# Mutating an antibody Fv against an HPr family phosphocarrier protein

A valine at the end of a helix, just before a proline-containing loop, is the landmark of this site on the HPr family phosphocarrier protein from an Oscillospiraceae bacterium.

Target: MTIRFASVNDIKEFVSIATVQPFSIRVDDGEHCVNATSFMEMCTLDFRKPLAVDAGSAENEAQLALAAQNYIAS

Starting Fv: VH: EVQLQESGPSLVKPSQTLSLTCSVTGDSVTSNLWNWIRKFPGNKLEYMGYITPRGRTAYNPSLESRISITRDTSKNQYYLQLNSVTTEDTATYFCARLDIFYKAFYWGQGTTLTVSS VL: QAVVTQESALTTSPGETVTLTCRSSTGAITTDITVNWVQEKPDHLFTGLIGGISNRVPGVPARFSGSLIGDKAALTITGAQTEDEAIYFCALSSIGSFVFGGGTKLTVL

That valine, target Val20, meets heavy Tyr50 and light Ser93, Gly96 and Phe98. Further back along the helix, target Glu13 faces CDR-H2. Numbering is sequential along each chain, and residues not marked heavy or light belong to the target. All structures and effects on binding here are computed, not measured.

## Step 1: heavy R56M and K103D

In our computational screen, this pair is predicted to weaken binding greatly. Heavy Arg56 hydrogen-bonds to the backbone of Leu66 and Ala67, and heavy Lys103 to that of Thr37. Neither replacement can donate those bonds, which may explain why the variant cannot be placed reliably.

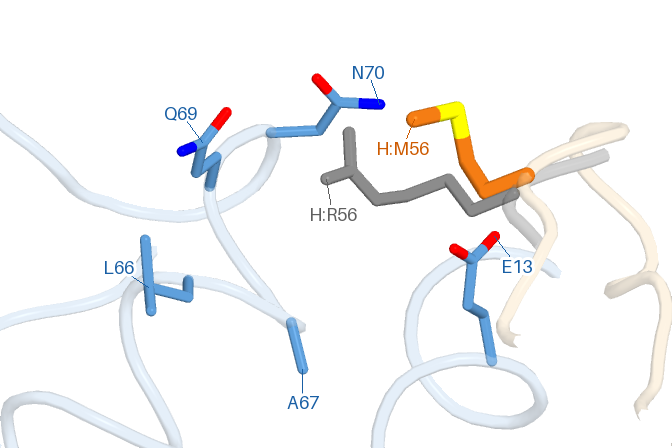
Heavy R56M on the earlier pose near target Leu66 and Ala67, with the old side chain gray, the new orange and the target blue. Only one of the repeated predictions is pictured each time, with dashes for its possible hydrogen bonds; some don't hold up in repeat predictions, and the text doesn't count them.

## Step 2: heavy Y50F and T52V

This variant probably binds less strongly, by prediction. Heavy Phe50 still meets Val20, but heavy Val52 lies against Glu13 without threonine's hydrogen bond, and light Ser93 loses its bond to Gln21. Either missing hydroxyl could be responsible.

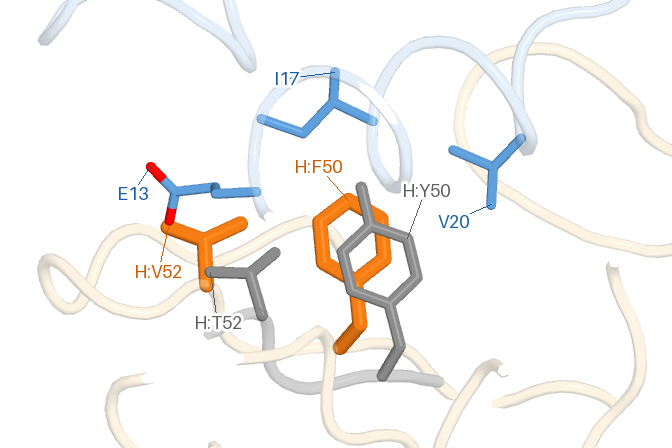
Heavy T52V and Y50F with target Glu13, Ile17 and Val20.

## Step 3: light D32S and S94D

The change is predicted to help binding, and both mutations enter the baseline. In CDR-L1, light Ser32 keeps the contacts with Phe23 and Ser24 and adds a hydrogen bond to the Pro22 backbone. Light 94 only grazes the target either way. The small neutral serine may suit this loop better, though neither mutation is tested alone.

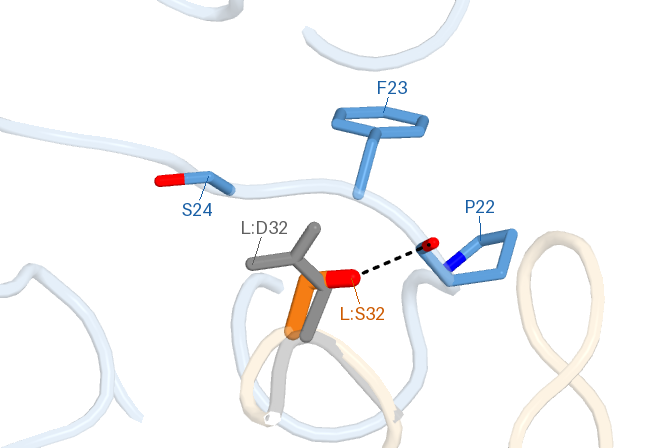
Light D32S with target Pro22, Phe23 and Ser24.

## Step 4: heavy Y50D and R54Y

Computation predicts much weaker binding, with no dependable placement. The pair removes heavy Tyr50's ring from Val20 and heavy Arg54's salt bridge to Asp10. A carboxylate beside a hydrophobic valine is one plausible cost.

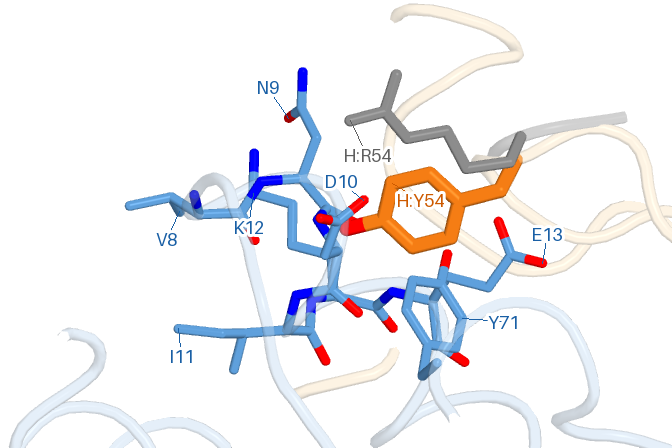
Heavy R54Y on the earlier pose, near target Asp10 and Glu13.

## Step 5: heavy T52R

The T52R variant is expected to bind far less strongly. Heavy Thr52 sits against Glu13 and hydrogen-bonds to it. Arginine offers a complementary charge but yields no convincing complex, probably because it is too long for the space.

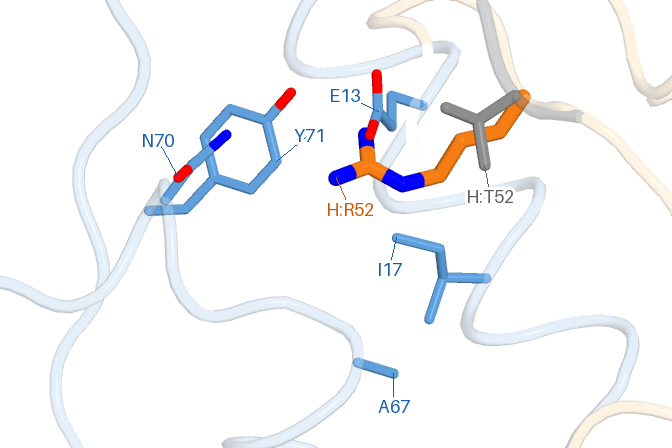
Heavy T52R on the earlier pose, near target Glu13 and Ile17.

## Step 6: light S32D and S93T

This change hurts predicted binding. Light Asp32 bonds to Ser24 instead of the Pro22 backbone, while light Thr93 gains contact with Pro22 but loses serine's bond to the Gln21 backbone. Light Ile33 and Thr34 also lose packing, suggesting a poorer fit along the loop.

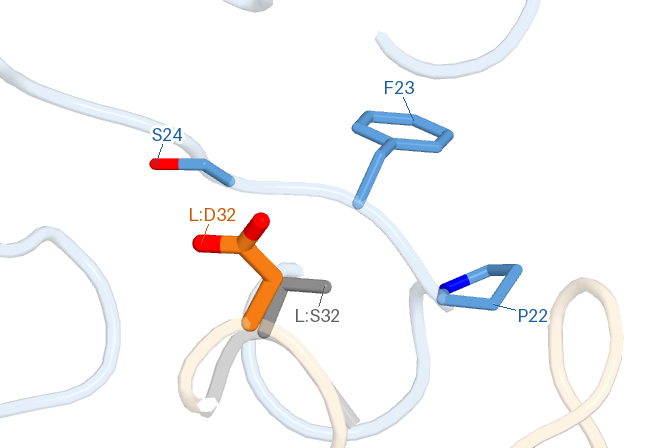
Light S32D with target Pro22, Phe23 and Ser24.

## Step 7: heavy S31Y and light S32L

The screen predicts a large loss of binding. Heavy Ser31 only brushes Lys12, whereas light Ser32 hydrogen-bonds to the target loop. Both replacements add bulk, but with the variant's position uncertain, crowding is only a guess.

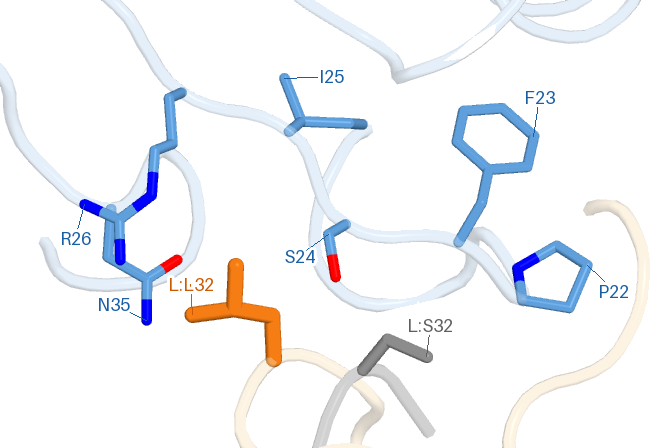
Light S32L with target Pro22, Phe23 and Ser24.

## Step 8: heavy K103G

The K103G variant probably binds less strongly, according to the calculation. Heavy Lys103 lies against Thr19 and Thr37 and hydrogen-bonds to both; glycine holds neither. Heavy Leu98 picks up Thr19, apparently without making up for the lysine's reach and amino group.

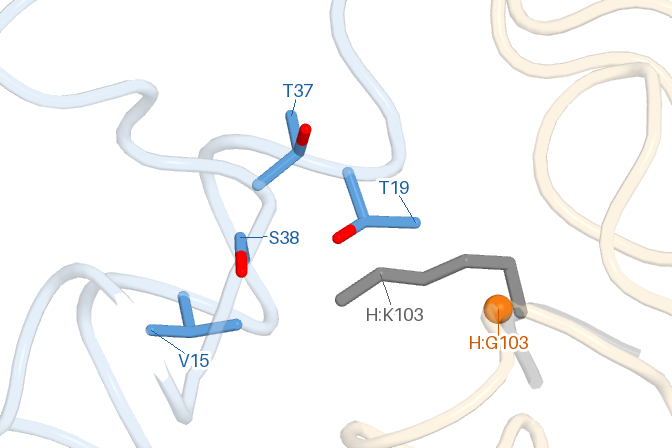
Heavy K103G with target Thr19 and Thr37.

## Step 9: heavy P53K and light S93D

This change is computed to hurt binding badly, leaving no trustworthy complex. Heavy Pro53 rests against Lys12 and Glu13, and light Ser93 against Val20. Either a lysine near Lys12 or an aspartate against the valine could be unfavorable.

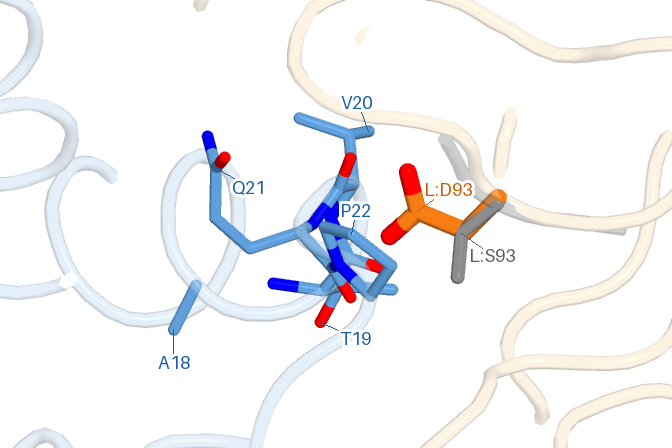
Light S93D on the earlier pose, near target Val20 and Gln21.

## Step 10: heavy F101Y

F101Y is predicted to leave binding about unchanged and is not kept. Heavy Phe101 in CDR-H3 sits against Phe39 and Met40, whereas tyrosine only skims Met40. The contacts do not explain why this costs so little.

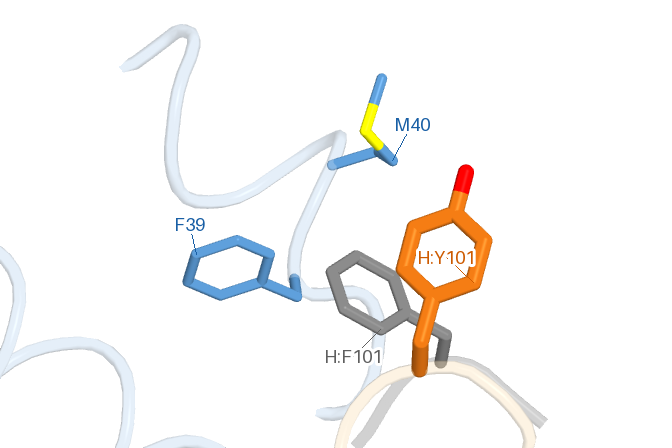
Heavy F101Y with target Phe39 and Met40.

## Step 11: light I95L and S97R

This variant is expected to bind about as strongly, so the baseline stands. Light Leu95 covers Pro22 and Gln63 as the similarly hydrophobic isoleucine does. Light 97 makes only glancing contact with Val20 as either residue.

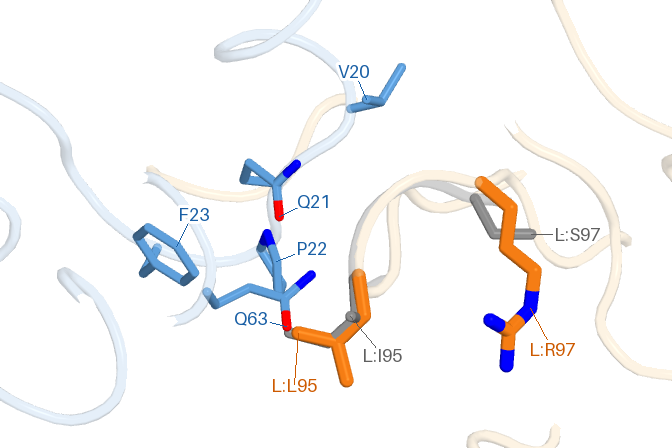
Light I95L and S97R with target Val20, Pro22 and Gln63.

## Step 12: heavy P53L and R54S

The change helps modelled binding, and both mutations are carried forward. Heavy Ser54 gives up the Asp10 salt bridge, keeps the backbone bond to Glu13 and adds a side-chain bond to it. Heavy Leu53 trades proline's packing against Lys12 and Glu13 for faint contact with Asn9 and Glu13. The new bond may outweigh these losses, but the credit belongs to the pair.

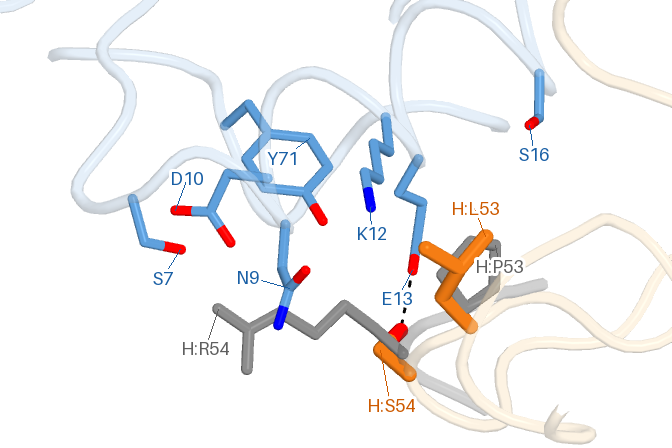
Heavy R54S and P53L with target Asn9, Asp10, Lys12 and Glu13.

## Step 13: heavy F105L

In the screen, F105L is predicted to strengthen binding, and it joins the baseline. Neither side chain has a lasting target contact, but heavy Leu98 now meets Thr19 and heavy Ile100 meets Ser16. The smaller residue may let CDR-H3 settle against the helix.

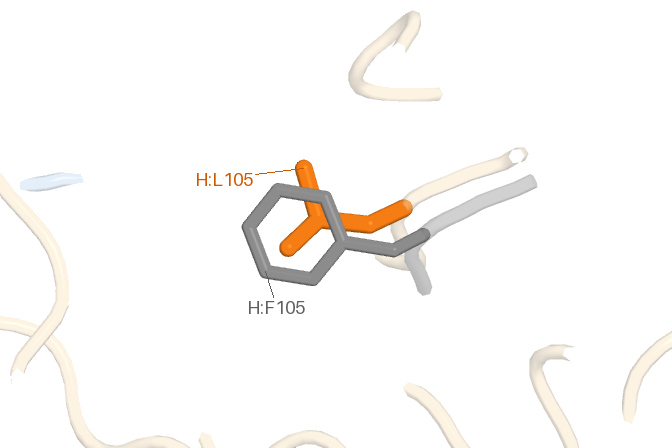
Heavy F105L, with no target residue near enough to draw.

## Step 14: light F98V

The F98V variant is expected to bind far less strongly. Light Phe98 presses against Val20, which the shorter valine scarcely reaches. Heavy Leu98 and Ile100 lose their new contacts, and heavy Leu53 loses a backbone bond to Glu13, so the ring may help seat both chains.

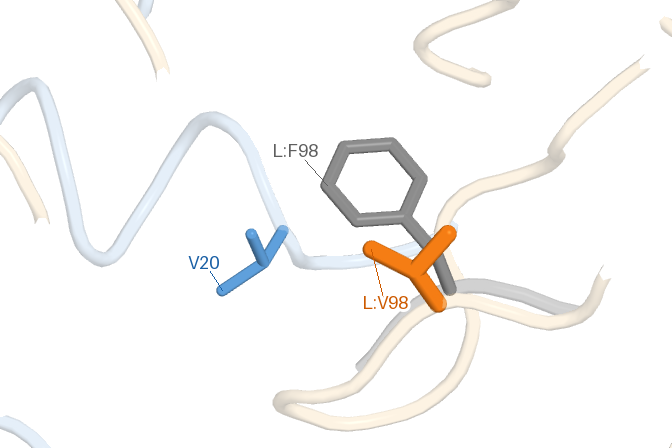
Light F98V with target Val20.

## Step 15: heavy S54K

The S54K change is roughly neutral for predicted binding and is not adopted. Heavy Lys54 restores the Asp10 salt bridge and touches Glu13, but the hydrogen bonds from heavy 53 and 54 to Glu13 disappear. It looks like an even trade.

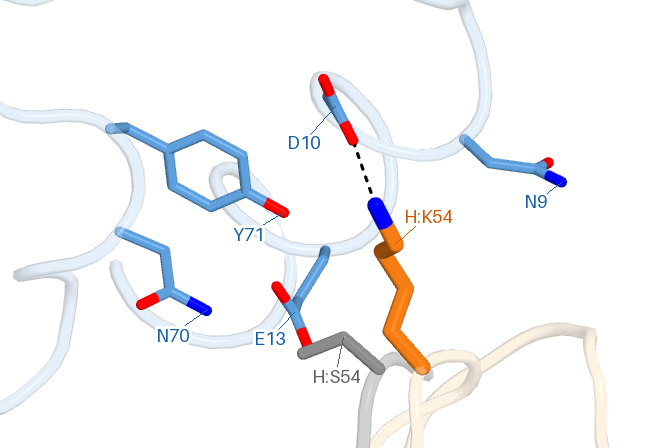
Heavy S54K with target Asn9, Asp10 and Glu13.

## Step 16: light S32D and S93T

On the current baseline, this pair is predicted to weaken binding sharply. Light Asp32 loses Phe23, and light Thr93 again exchanges the Gln21 bond for contact with Pro22. This time light Gly96 also loses its backbone bonds to Val20 and Gln21, perhaps explaining the larger penalty.

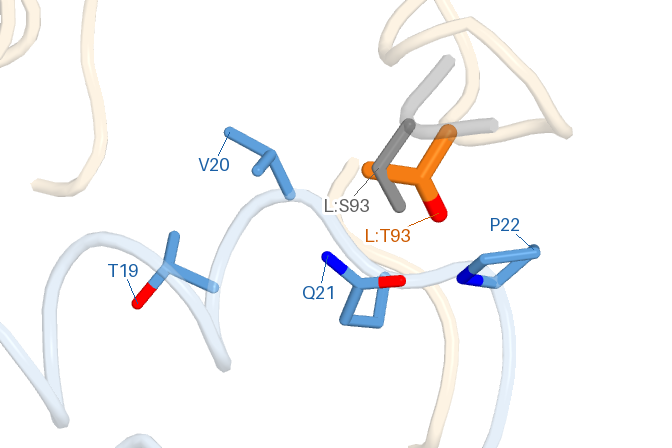
Light S93T with target Val20, Gln21 and Pro22.

## Step 17: heavy Y50Q and light I95R

As modelled, this variant probably binds much less strongly. Heavy Gln50 loses tyrosine's now marginal contacts with Ile17, Val20 and Ala67. Light Arg95 keeps Gln63 but leaves Pro22, and backbone bonds from light Gly96 to Gln21 and light Ser97 to Val20 vanish. Either replacement may be too polar for its surroundings.

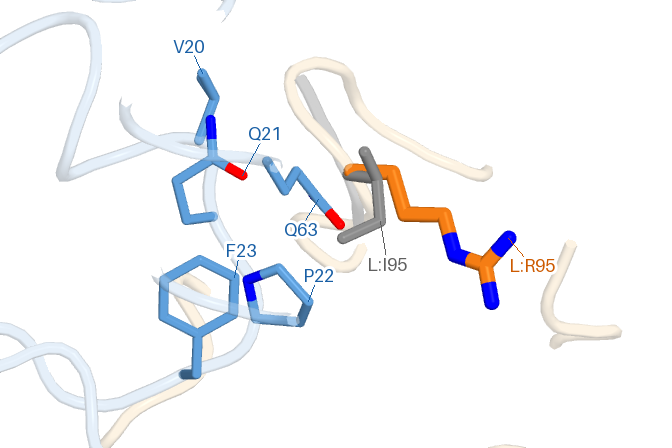
Light I95R with target Pro22 and Gln63.

## Step 18: heavy L98Y and light S97L

The change is predicted to hurt binding severely, and no clear binding geometry emerges. In the baseline, heavy Leu98 contacts Thr19 and light Ser97 bonds to Val20 backbone to backbone. Since light 97 accepts arginine in step 11, the bulky tyrosine is the likelier cause, though untested alone.

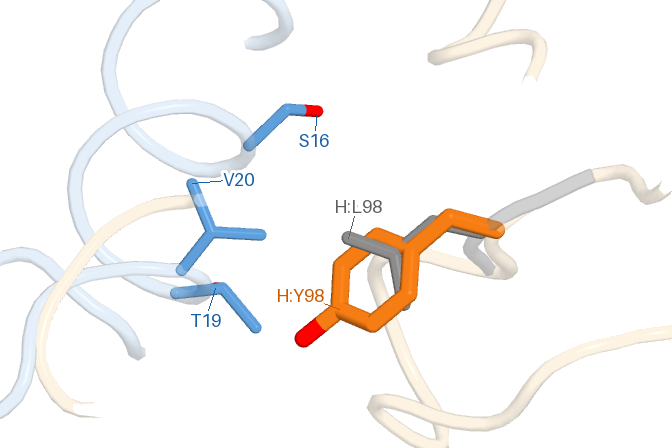
Heavy L98Y on the earlier pose, near target Ser16, Thr19 and Val20.

## The resulting design

The best design is the baseline from step 13, carrying heavy P53L, R54S and F105L with light D32S and S94D. It is predicted to bind far better than the start, with a confidently modelled interface.

Final Fv: VH: EVQLQESGPSLVKPSQTLSLTCSVTGDSVTSNLWNWIRKFPGNKLEYMGYITLSGRTAYNPSLESRISITRDTSKNQYYLQLNSVTTEDTATYFCARLDIFYKALYWGQGTTLTVSS VL: QAVVTQESALTTSPGETVTLTCRSSTGAITTSITVNWVQEKPDHLFTGLIGGISNRVPGVPARFSGSLIGDKAALTITGAQTEDEAIYFCALSDIGSFVFGGGTKLTVL

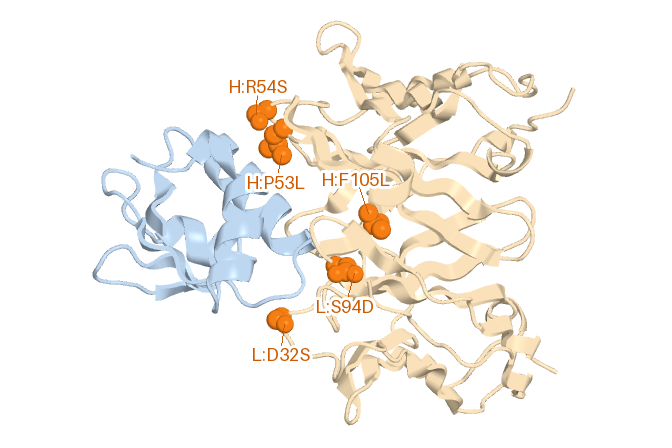
The final complex, with the target pale blue, the binder pale orange and the mutated side chains as orange spheres.

## What this target wants

Around Val20 and the following loop, the predictions favor hydrophobic cover combined with hydrogen bonds to the target backbone. That means phenylalanine at light 98, isoleucine or leucine at light 95, small serines at light 32 and 93, and an undisturbed backbone at light 96 and 97. Heavy 50 is best left as tyrosine, although its replacements all come paired with other mutations.

At Glu13, they favor a compact hydrogen-bond donor, threonine, at heavy 52, with serine or lysine at heavy 54 beside heavy Leu53. Long donors appear to suit heavy 103, which reaches Thr37, and less certainly heavy 56, which reaches Leu66. Aliphatic heavy Leu98 and Ile100 line the helix, apparently helped by leucine at heavy 105, while heavy 101 accepts phenylalanine or tyrosine.

The predictions argue most directly against shrinking light 98, removing the side chain at heavy 103, or placing arginine at heavy 52. Paired mutations also caution against aspartate at heavy 50 or light 93, arginine at light 95, and extra bulk at light 32, light 93 or heavy 98.